Fitting a Nanobody to Acylphosphatase

An exposed tryptophan poses two chemical problems: its broad ring favors nonpolar cover, while its NH needs a hydrogen-bond partner. This site on acylphosphatase from Gordonia sp. presents three tryptophans on helices, among charged side chains and loops with exposed backbone. A binder must cover the rings without stranding the polar groups around them.

Target sequence: MSATQQRLTAWVHGHVQGVGFRWWTRSRALELGLVGYAANQADGRVLVVAEGPRADLDQLVDWLRNGNTPGQVTLVVDDFSVARRDLQGFHER

Starting nanobody: QVQLVESGGGLVQAGGSLRLSCAASGFTLSLADAAWYRQAPGKEREWVAAISKDGDEIKYADSVKGRFTISRDNAKNTVYLQMNSLKPEDTAVYYCYVYRYRGYWGQGTQVTVSA

A model of the two together, with the target as the first chain:
């Protein structure tokens, strides 16, 4: 397992459902060459899971906070762990 | 330097049609995903339709499926929204949103649908 491959788990709070947020998250992730998914949660959050080089994951996190996304992001809680390499493509869930 | 200009809005009777245009300058739309959003008075801005840069992925909000069609003409650097079978609840300011690396909003065009 390369030390440069990591897994991001990010919980995105705010007005982020029903506004196309998962669609644009996928657009950004594909620009960065990341794999993973963005999934609506029952509590109104969006869960973003992504794998790739740490530098690209850091860019995704920055975009989730500062990317002029539709809706309103109020908080991003992020966590990094070892990549499992069990993901393919980037999908809305 | 990016500029998005929406046009084609106006007053129309229920059941009527309008075609909105979003012309871009300082920005190459063939490299960008695009969408239309709308905002009614006193409500939050809501997603209406999105189209990928290649045109091969298109999504609509449930409330407009079958009535609205998003399209793009990359040679004219323009995104369109064809709105058919308009209803009073479609009354809103319609905004173009384009995305490449970051998002950009237009200034909006008013659509008013009278009963």
């Amino acid at each position: 397992m390369s030390a440069t491959q990591q897994r991001l788990t990010a919980w995105v709070h705010g007005h982020v459902q029903g506004v196309g947020f998962r669609w644009w998250t996928r657009s950004r992730a594909l620009e960065l060459g990341l794999v993973g998914y963005a999934a609506n949660q029952a509590d109104g959050r969006v869960l973003v899971v992504a794998e790739g080089p740490r530098a690209d994951l850091d860019q995704l996190v920055d975009w989730l906070r500062n990317g002029n996304t539709p809706g309103q992001v109020t908080l991003v809680v992020d966590d990094f762990s070892v990549a499992r390499r069990d993901l393919q493509g980037f999908h809305e869930r | 330097q990016v500029q998005l200009v929406e046009s084609g809005g106006g007053l129309v009777q229920a059941g009527g049609s309008l075609r909105l245009s979003c012309a871009a300058s300082g920005f190459t739309l063939s490299l960008a995903d695009a969408a239309w959003y709308r905002q009614a008075p006193g409500k939050e801005r809501e997603w209406v339709a999105a189209i990928s840069k290649d045109g091969d992925e298109i999504k609509y909000a449930d409330s407009v499926k079958g009535r609205f069609t998003i399209s793009r003409d990359n040679a004219k650097n323009t995104v369109y929204l064809q709105m058919n079978s308009l209803k009073p609840e479609d009354t809103a300011v319609y905004y173009c949103y384009v995305y490449r690396y970051r998002g950009y909003w237009g200034q909006g065009t008013q659509v008013t649908v009278s009963a």

All structures and effects on binding described here come from computational prediction, not from laboratory measurement. Numbering runs sequentially along each chain rather than by an antibody scheme. Each step makes substitutions in the incumbent, the best binder so far, and is judged against it.

1. Engineered into the starting binder, K59F, Y97F and G103S greatly loosen predicted binding. In the incumbent, CDR2 Lys59 forms a salt bridge with the target's Glu92, while CDR3 Tyr97 and the Gly103 backbone hydrogen-bond to the target's Asn68. Phenylalanine supplies neither charge nor hydroxyl, but the variant has no reliable pose, and blame cannot be divided. The incumbent stays.

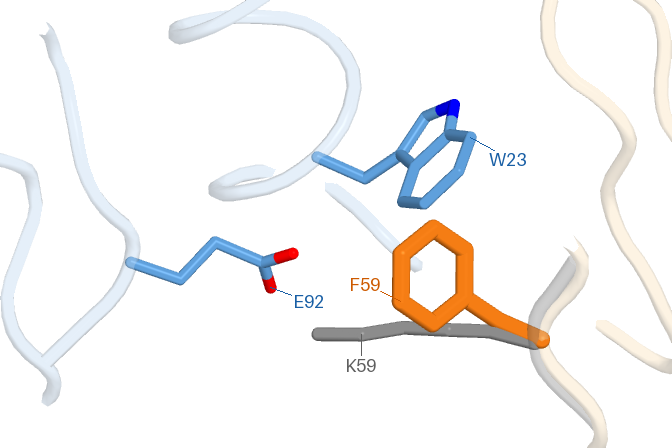
K59F near target Trp23 and Glu92, with the variant laid onto the earlier pose, the old side chain gray, the new one orange and target residues blue. These views use one predicted model apiece and draw its polar contacts as dashes; a bond that most other predictions lack is treated as absent in the text.

2. Introduced alone, D33N gives a lower predicted affinity. Asp33, in CDR1, lies against the target's Trp24 and hydrogen-bonds to its Ser27. Asparagine keeps the shape but drops the charge, suggesting that the carboxylate matters, although the variant's placement is uncertain. Asp33 is retained.

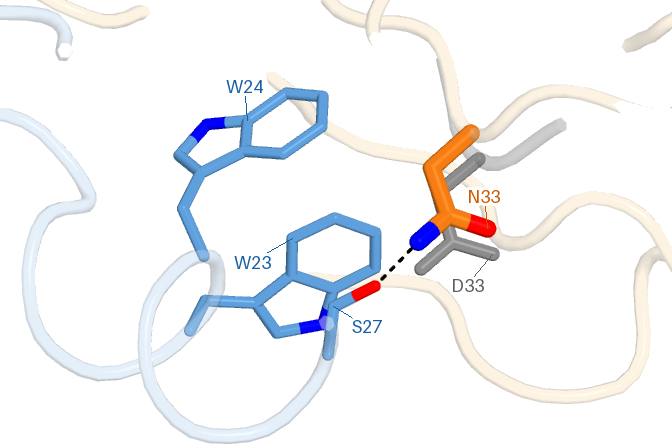
D33N with target Trp23, Trp24 and Ser27.

3. S52T and G103L together likely make a much tighter binder. In CDR2, threonine's extra methyl group extends a glancing contact with the target's Trp23 into packing. Leu103 keeps glycine's backbone hydrogen bond to the target's Asn68 and adds contact with its Trp24 and the loop from Asn68 to Pro70. The binder's Asp33 also gains a salt bridge to target Arg26, though Tyr97 and Tyr99 each lose a hydrogen bond. Better nonpolar cover plausibly explains the gain, and both substitutions enter the incumbent.

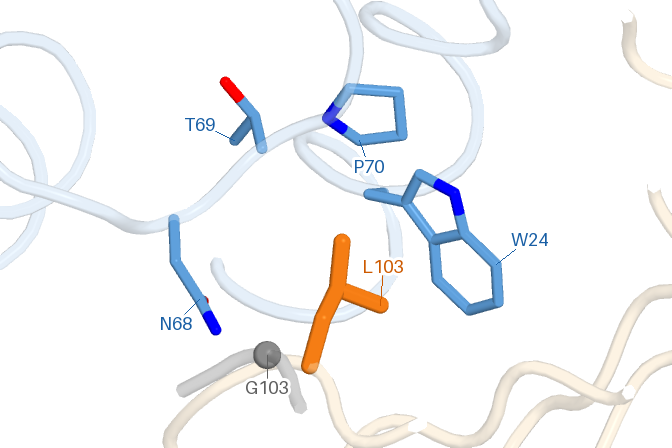
G103L with target Trp24, Asn68, Thr69 and Pro70.

4. The prediction for D33N, T52W and R100K flags a large loss of affinity. No dependable complex emerges. The set removes the charge that pairs with the target's Arg26 and puts a bulky ring beside its Trp23; either could be costly. The binder's Arg100 only grazed target Glu31. All three are discarded.

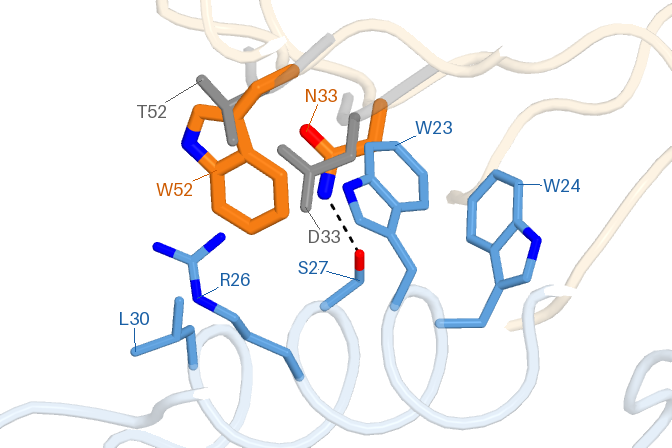
D33N and T52W with target Trp23, Trp24, Arg26 and Ser27.

5. Y99Q moves predicted binding upward. The CDR3 tyrosine lay across the target's Trp24, Ser27, Arg28, Glu31 and Trp63, hydrogen-bonding to Glu31. Glutamine still packs here, but bonds instead to Trp63 and the Trp24 backbone. Its slim, flexible chain and amide tip seem to suit this partly polar recess. Nearby, the binder's Arg102 and Leu103 gain hydrogen bonds to the backbone of target Asn66 and Gly67, respectively, while the Asp33 salt bridge lapses. Gln99 is carried forward.

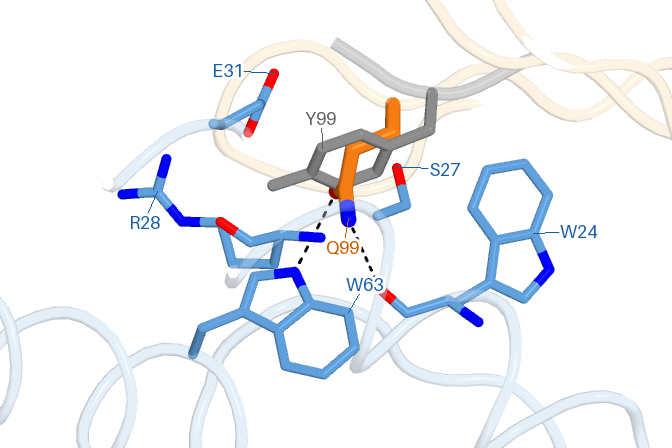
Y99Q with target Trp24, Ser27, Arg28, Glu31 and Trp63.

6. With Q99F and L103G, the binder is expected to hold the target far less firmly. Phe99 fills the recess but cannot make glutamine's hydrogen bonds. Gly103 keeps the backbone bonds to the target's Gly67 and Asn68 but gives up leucine's packing. This step cannot separate the two losses, and the incumbent stands.

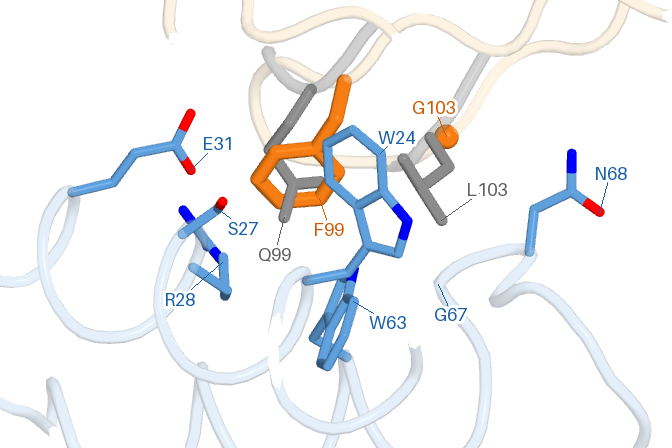
Q99F and L103G with target Trp24, Arg28, Trp63, Gly67 and Asn68.

7. Built into the incumbent, A35T sharply weakens predicted binding. The methyl group of CDR1 Ala35 rests on the target's Trp24. Threonine adds a branch and a hydroxyl where there may be little room, though no trustworthy pose confirms this. Alanine stays.

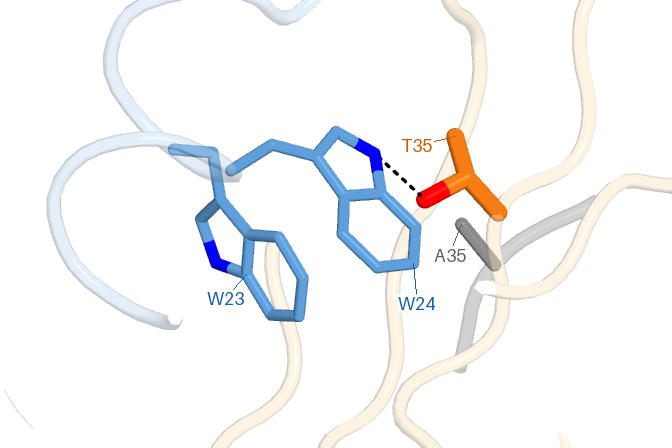
A35T with target Trp23 and Trp24.

8. Q99S gives a severely compromised computed affinity. The variant cannot be placed with confidence. Serine is polar, but probably too short to span the target's Trp24 backbone and Trp63 as glutamine does. Gln99 remains.

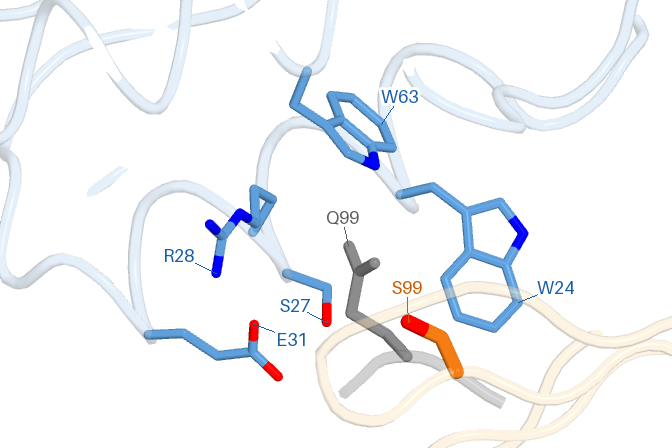
Q99S with target Trp24, Ser27, Arg28, Glu31 and Trp63.

9. A35I likely makes a much looser binder. Again the pose is unresolved. Since a nonpolar replacement fares as poorly as threonine, branched bulk against the target's Trp24 is a better explanation than polarity. Ala35 is kept.

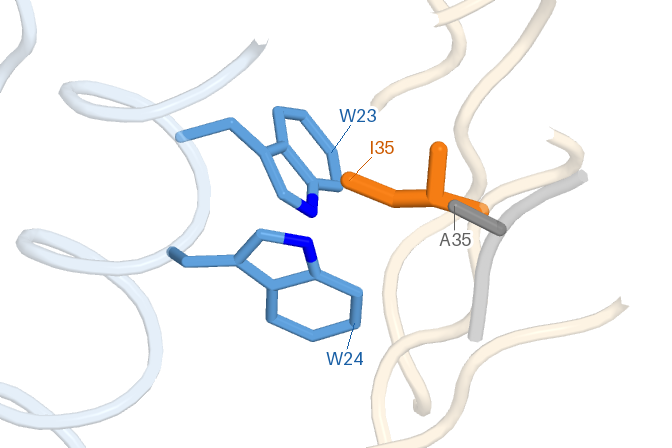
A35I with target Trp23 and Trp24.

10. D33Q is flagged for a large predicted loss of affinity. Gln33 still hydrogen-bonds to the target's Ser27 and touches Trp23 and Trp24, but the binder's Gln99 loses its bonds to Trp63 and the Trp24 backbone. The longer side chain may shift the interface, and like asparagine it lacks the negative charge. The substitution is dropped.

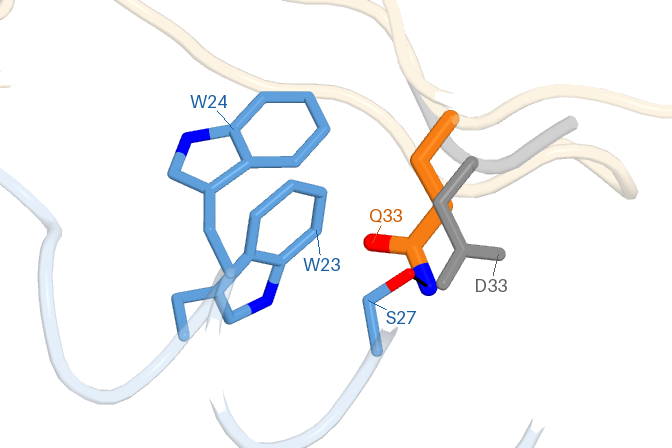
D33Q with target Trp23, Trp24 and Ser27.

11. D33M, R100Y and R102S send computed binding steeply downward. Methionine cannot replace aspartate's hydrogen bond to the target's Ser27, and serine lacks arginine's reach toward its Asn66 backbone; position 100 had little contact to lose. Without a credible pose, these remain conjectures. The incumbent is unchanged.

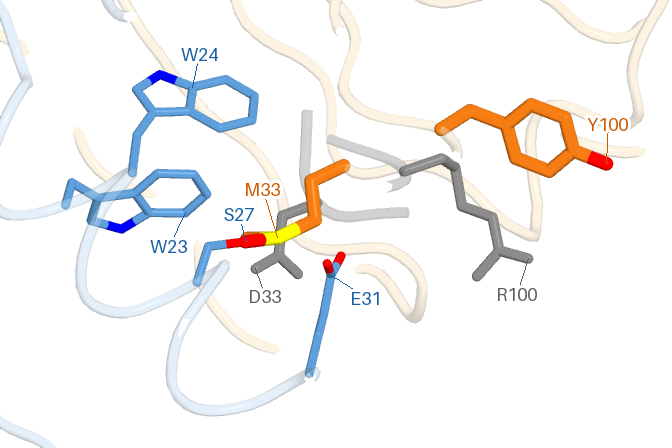
D33M and R100Y with target Trp23, Trp24, Ser27 and Glu31.

12. With A50G, I51V and R100S, the binder is predicted to hold the target more firmly. All three new residues are smaller and only brush the target. Gly50, in CDR2, gives up alanine's packing on target Trp23, while the binder's framework Trp47 now meets both Trp23 and Trp24, and Tyr97 regains its bond to the target's Asn68 backbone. Removing the methyl group may let Trp47 approach, but no single substitution can be credited. All three join the incumbent.

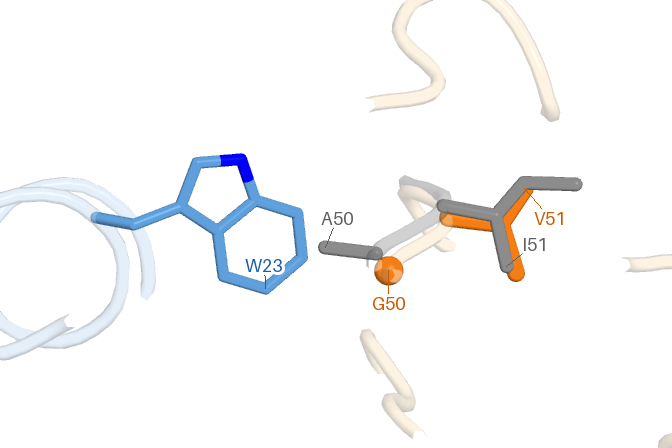
A50G and I51V with target Trp23.

13. Placed in this incumbent, V98M and R102H greatly loosen modelled binding. CDR3 position 98 scarcely reaches the target with either side chain. His102, however, loses arginine's contacts with the target's Asn66 and Gly67, and neighboring Leu103 loses both backbone hydrogen bonds. Loosening of CDR3 from this target loop probably explains the result. Neither is kept.

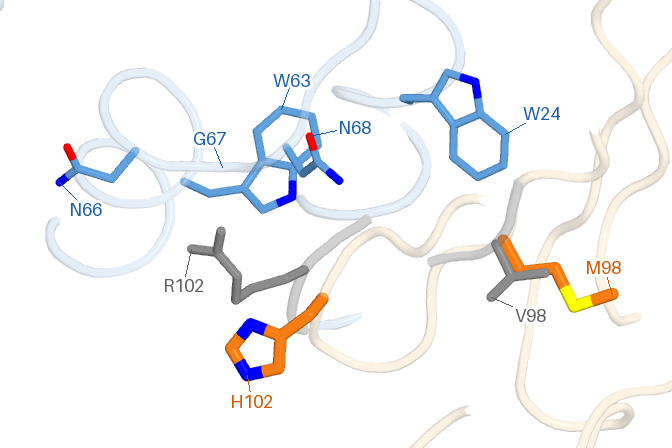
R102H and V98M with target Trp24, Trp63, Asn66, Gly67 and Asn68.

14. Introduced by itself, L103N gives a far poorer predicted affinity. Leucine touched the target's Trp24, Trp63, Asn68 and Thr69. Asparagine contacts only Asn68, and one hydrogen bond replaces the two that leucine's backbone made. An amide seems ill suited beside these rings and may disturb the backbone pairing. Leu103 stays.

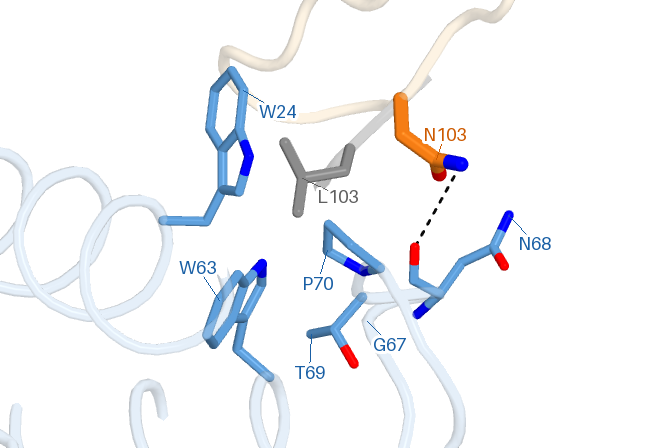
L103N with target Trp24, Trp63, Gly67, Asn68, Thr69 and Pro70.

15. V51I, Y101H and L103G likely leave the binder neither tighter nor looser. Position 51 remains peripheral, and CDR3 His101 adds a backbone hydrogen bond to the target's Glu31. The binder's Gln99 also bonds to Glu31, releasing Trp24 and Trp63. Gly103 loses leucine's packing yet preserves both backbone bonds, unlike asparagine. Leucine is thus dispensable in this combination, which points toward Phe99 as the larger liability in step 6. The incumbent is retained.

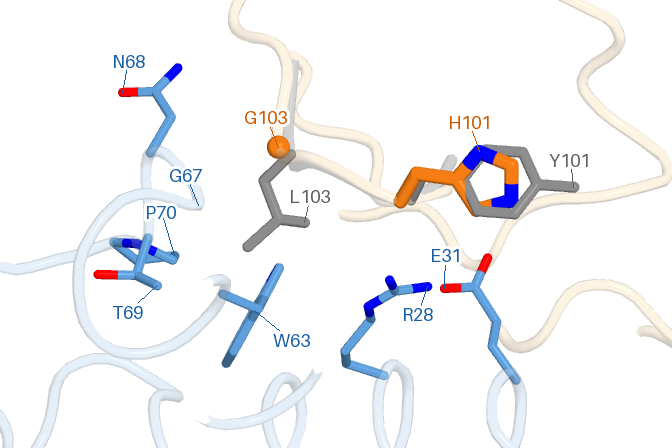
L103G and Y101H with target Arg28, Glu31, Trp63, Gly67 and Asn68.

16. The prediction flags T52Y as a large affinity loss. Threonine by now barely meets the target, whereas tyrosine packs against its Trp23, Arg26 and Ser27 and hydrogen-bonds to Arg26 and the Trp23 backbone. The binder's Gln99 loses its bond to the target's Trp24 backbone, but the contacts do not readily explain so large a fall. Thr52 remains.

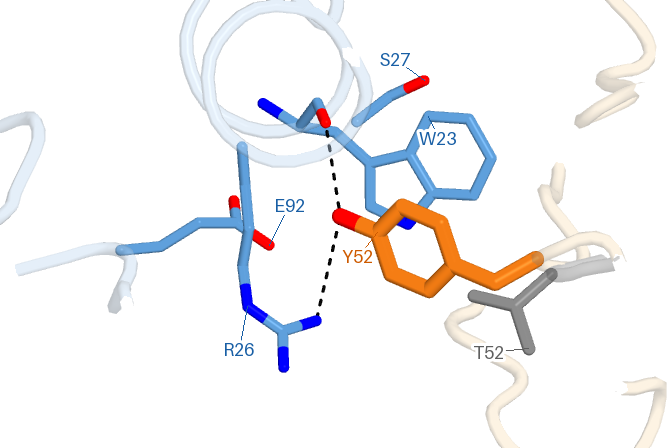
T52Y with target Trp23, Arg26, Ser27 and Glu92.

17. For Q99N, Y101I and Y104H, the predicted direction is sharply downward. The two CDR3 tyrosines made only marginal contact, and their replacements add none. Asn99, one methylene shorter than glutamine, still reaches the target's Trp24 and Ser27 but no longer Arg28, Glu31 or Trp63. Insufficient reach is the likely cause, consistent with Q99S, and the set is discarded.

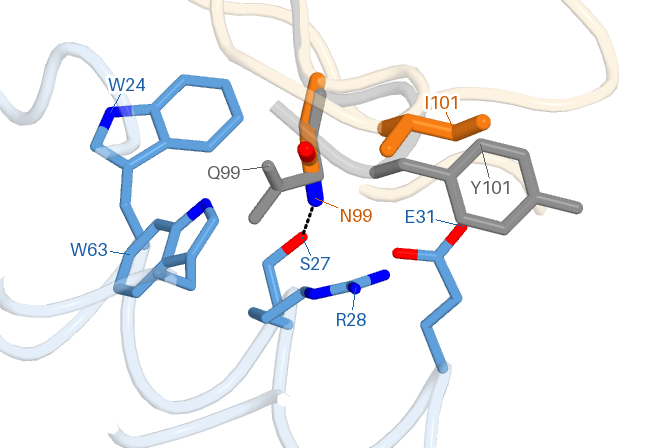
Q99N and Y101I with target Trp24, Ser27, Arg28, Glu31 and Trp63.

The best design is the incumbent from step 12, carrying A50G, I51V, S52T, Y99Q, R100S and G103L. It is predicted to bind far better than the starting nanobody, with a confidently modelled interface.

Final nanobody: QVQLVESGGGLVQAGGSLRLSCAASGFTLSLADAAWYRQAPGKEREWVAGVTKDGDEIKYADSVKGRFTISRDNAKNTVYLQMNSLKPEDTAVYYCYVQSYRLYWGQGTQVTVSA

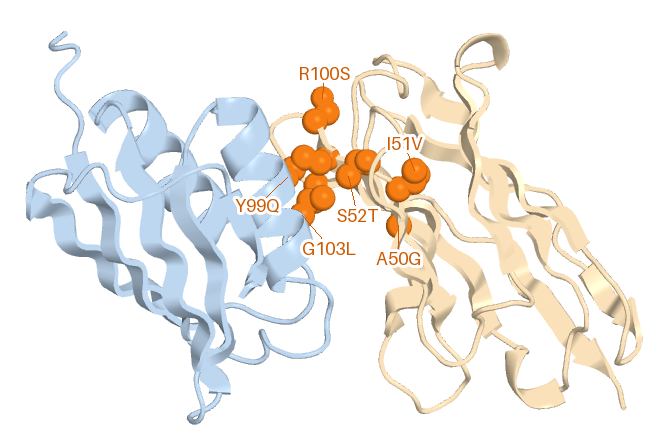
The final complex, with the target pale blue, the binder pale orange and side chains that differ from the start as orange spheres.

The predictions favor close, uncrowded cover of the target's Trp23 and Trp24, supplied by the binder's Ala35, Trp47, Tyr97 and Leu103. Position 99 does best with a long, slim side chain whose polar tip reaches toward target Trp63, and position 33 with aspartate beside target Ser27. The target's loop from Asn66 to Asn68 offers backbone partners for Arg102 and the main chain of position 103, where leucine serves and glycine can be tolerated. Around this core, the binder's Tyr37 bonds to target Val19 and Trp24, Glu44 to His15, Glu57 to Arg26 and Lys59 to Glu92, though none is tested alone. The predictions disfavor branched residues at 35, large aromatics at 52, neutral replacements at 33, short or purely nonpolar side chains at 99, and changes that break the backbone pairing at 103.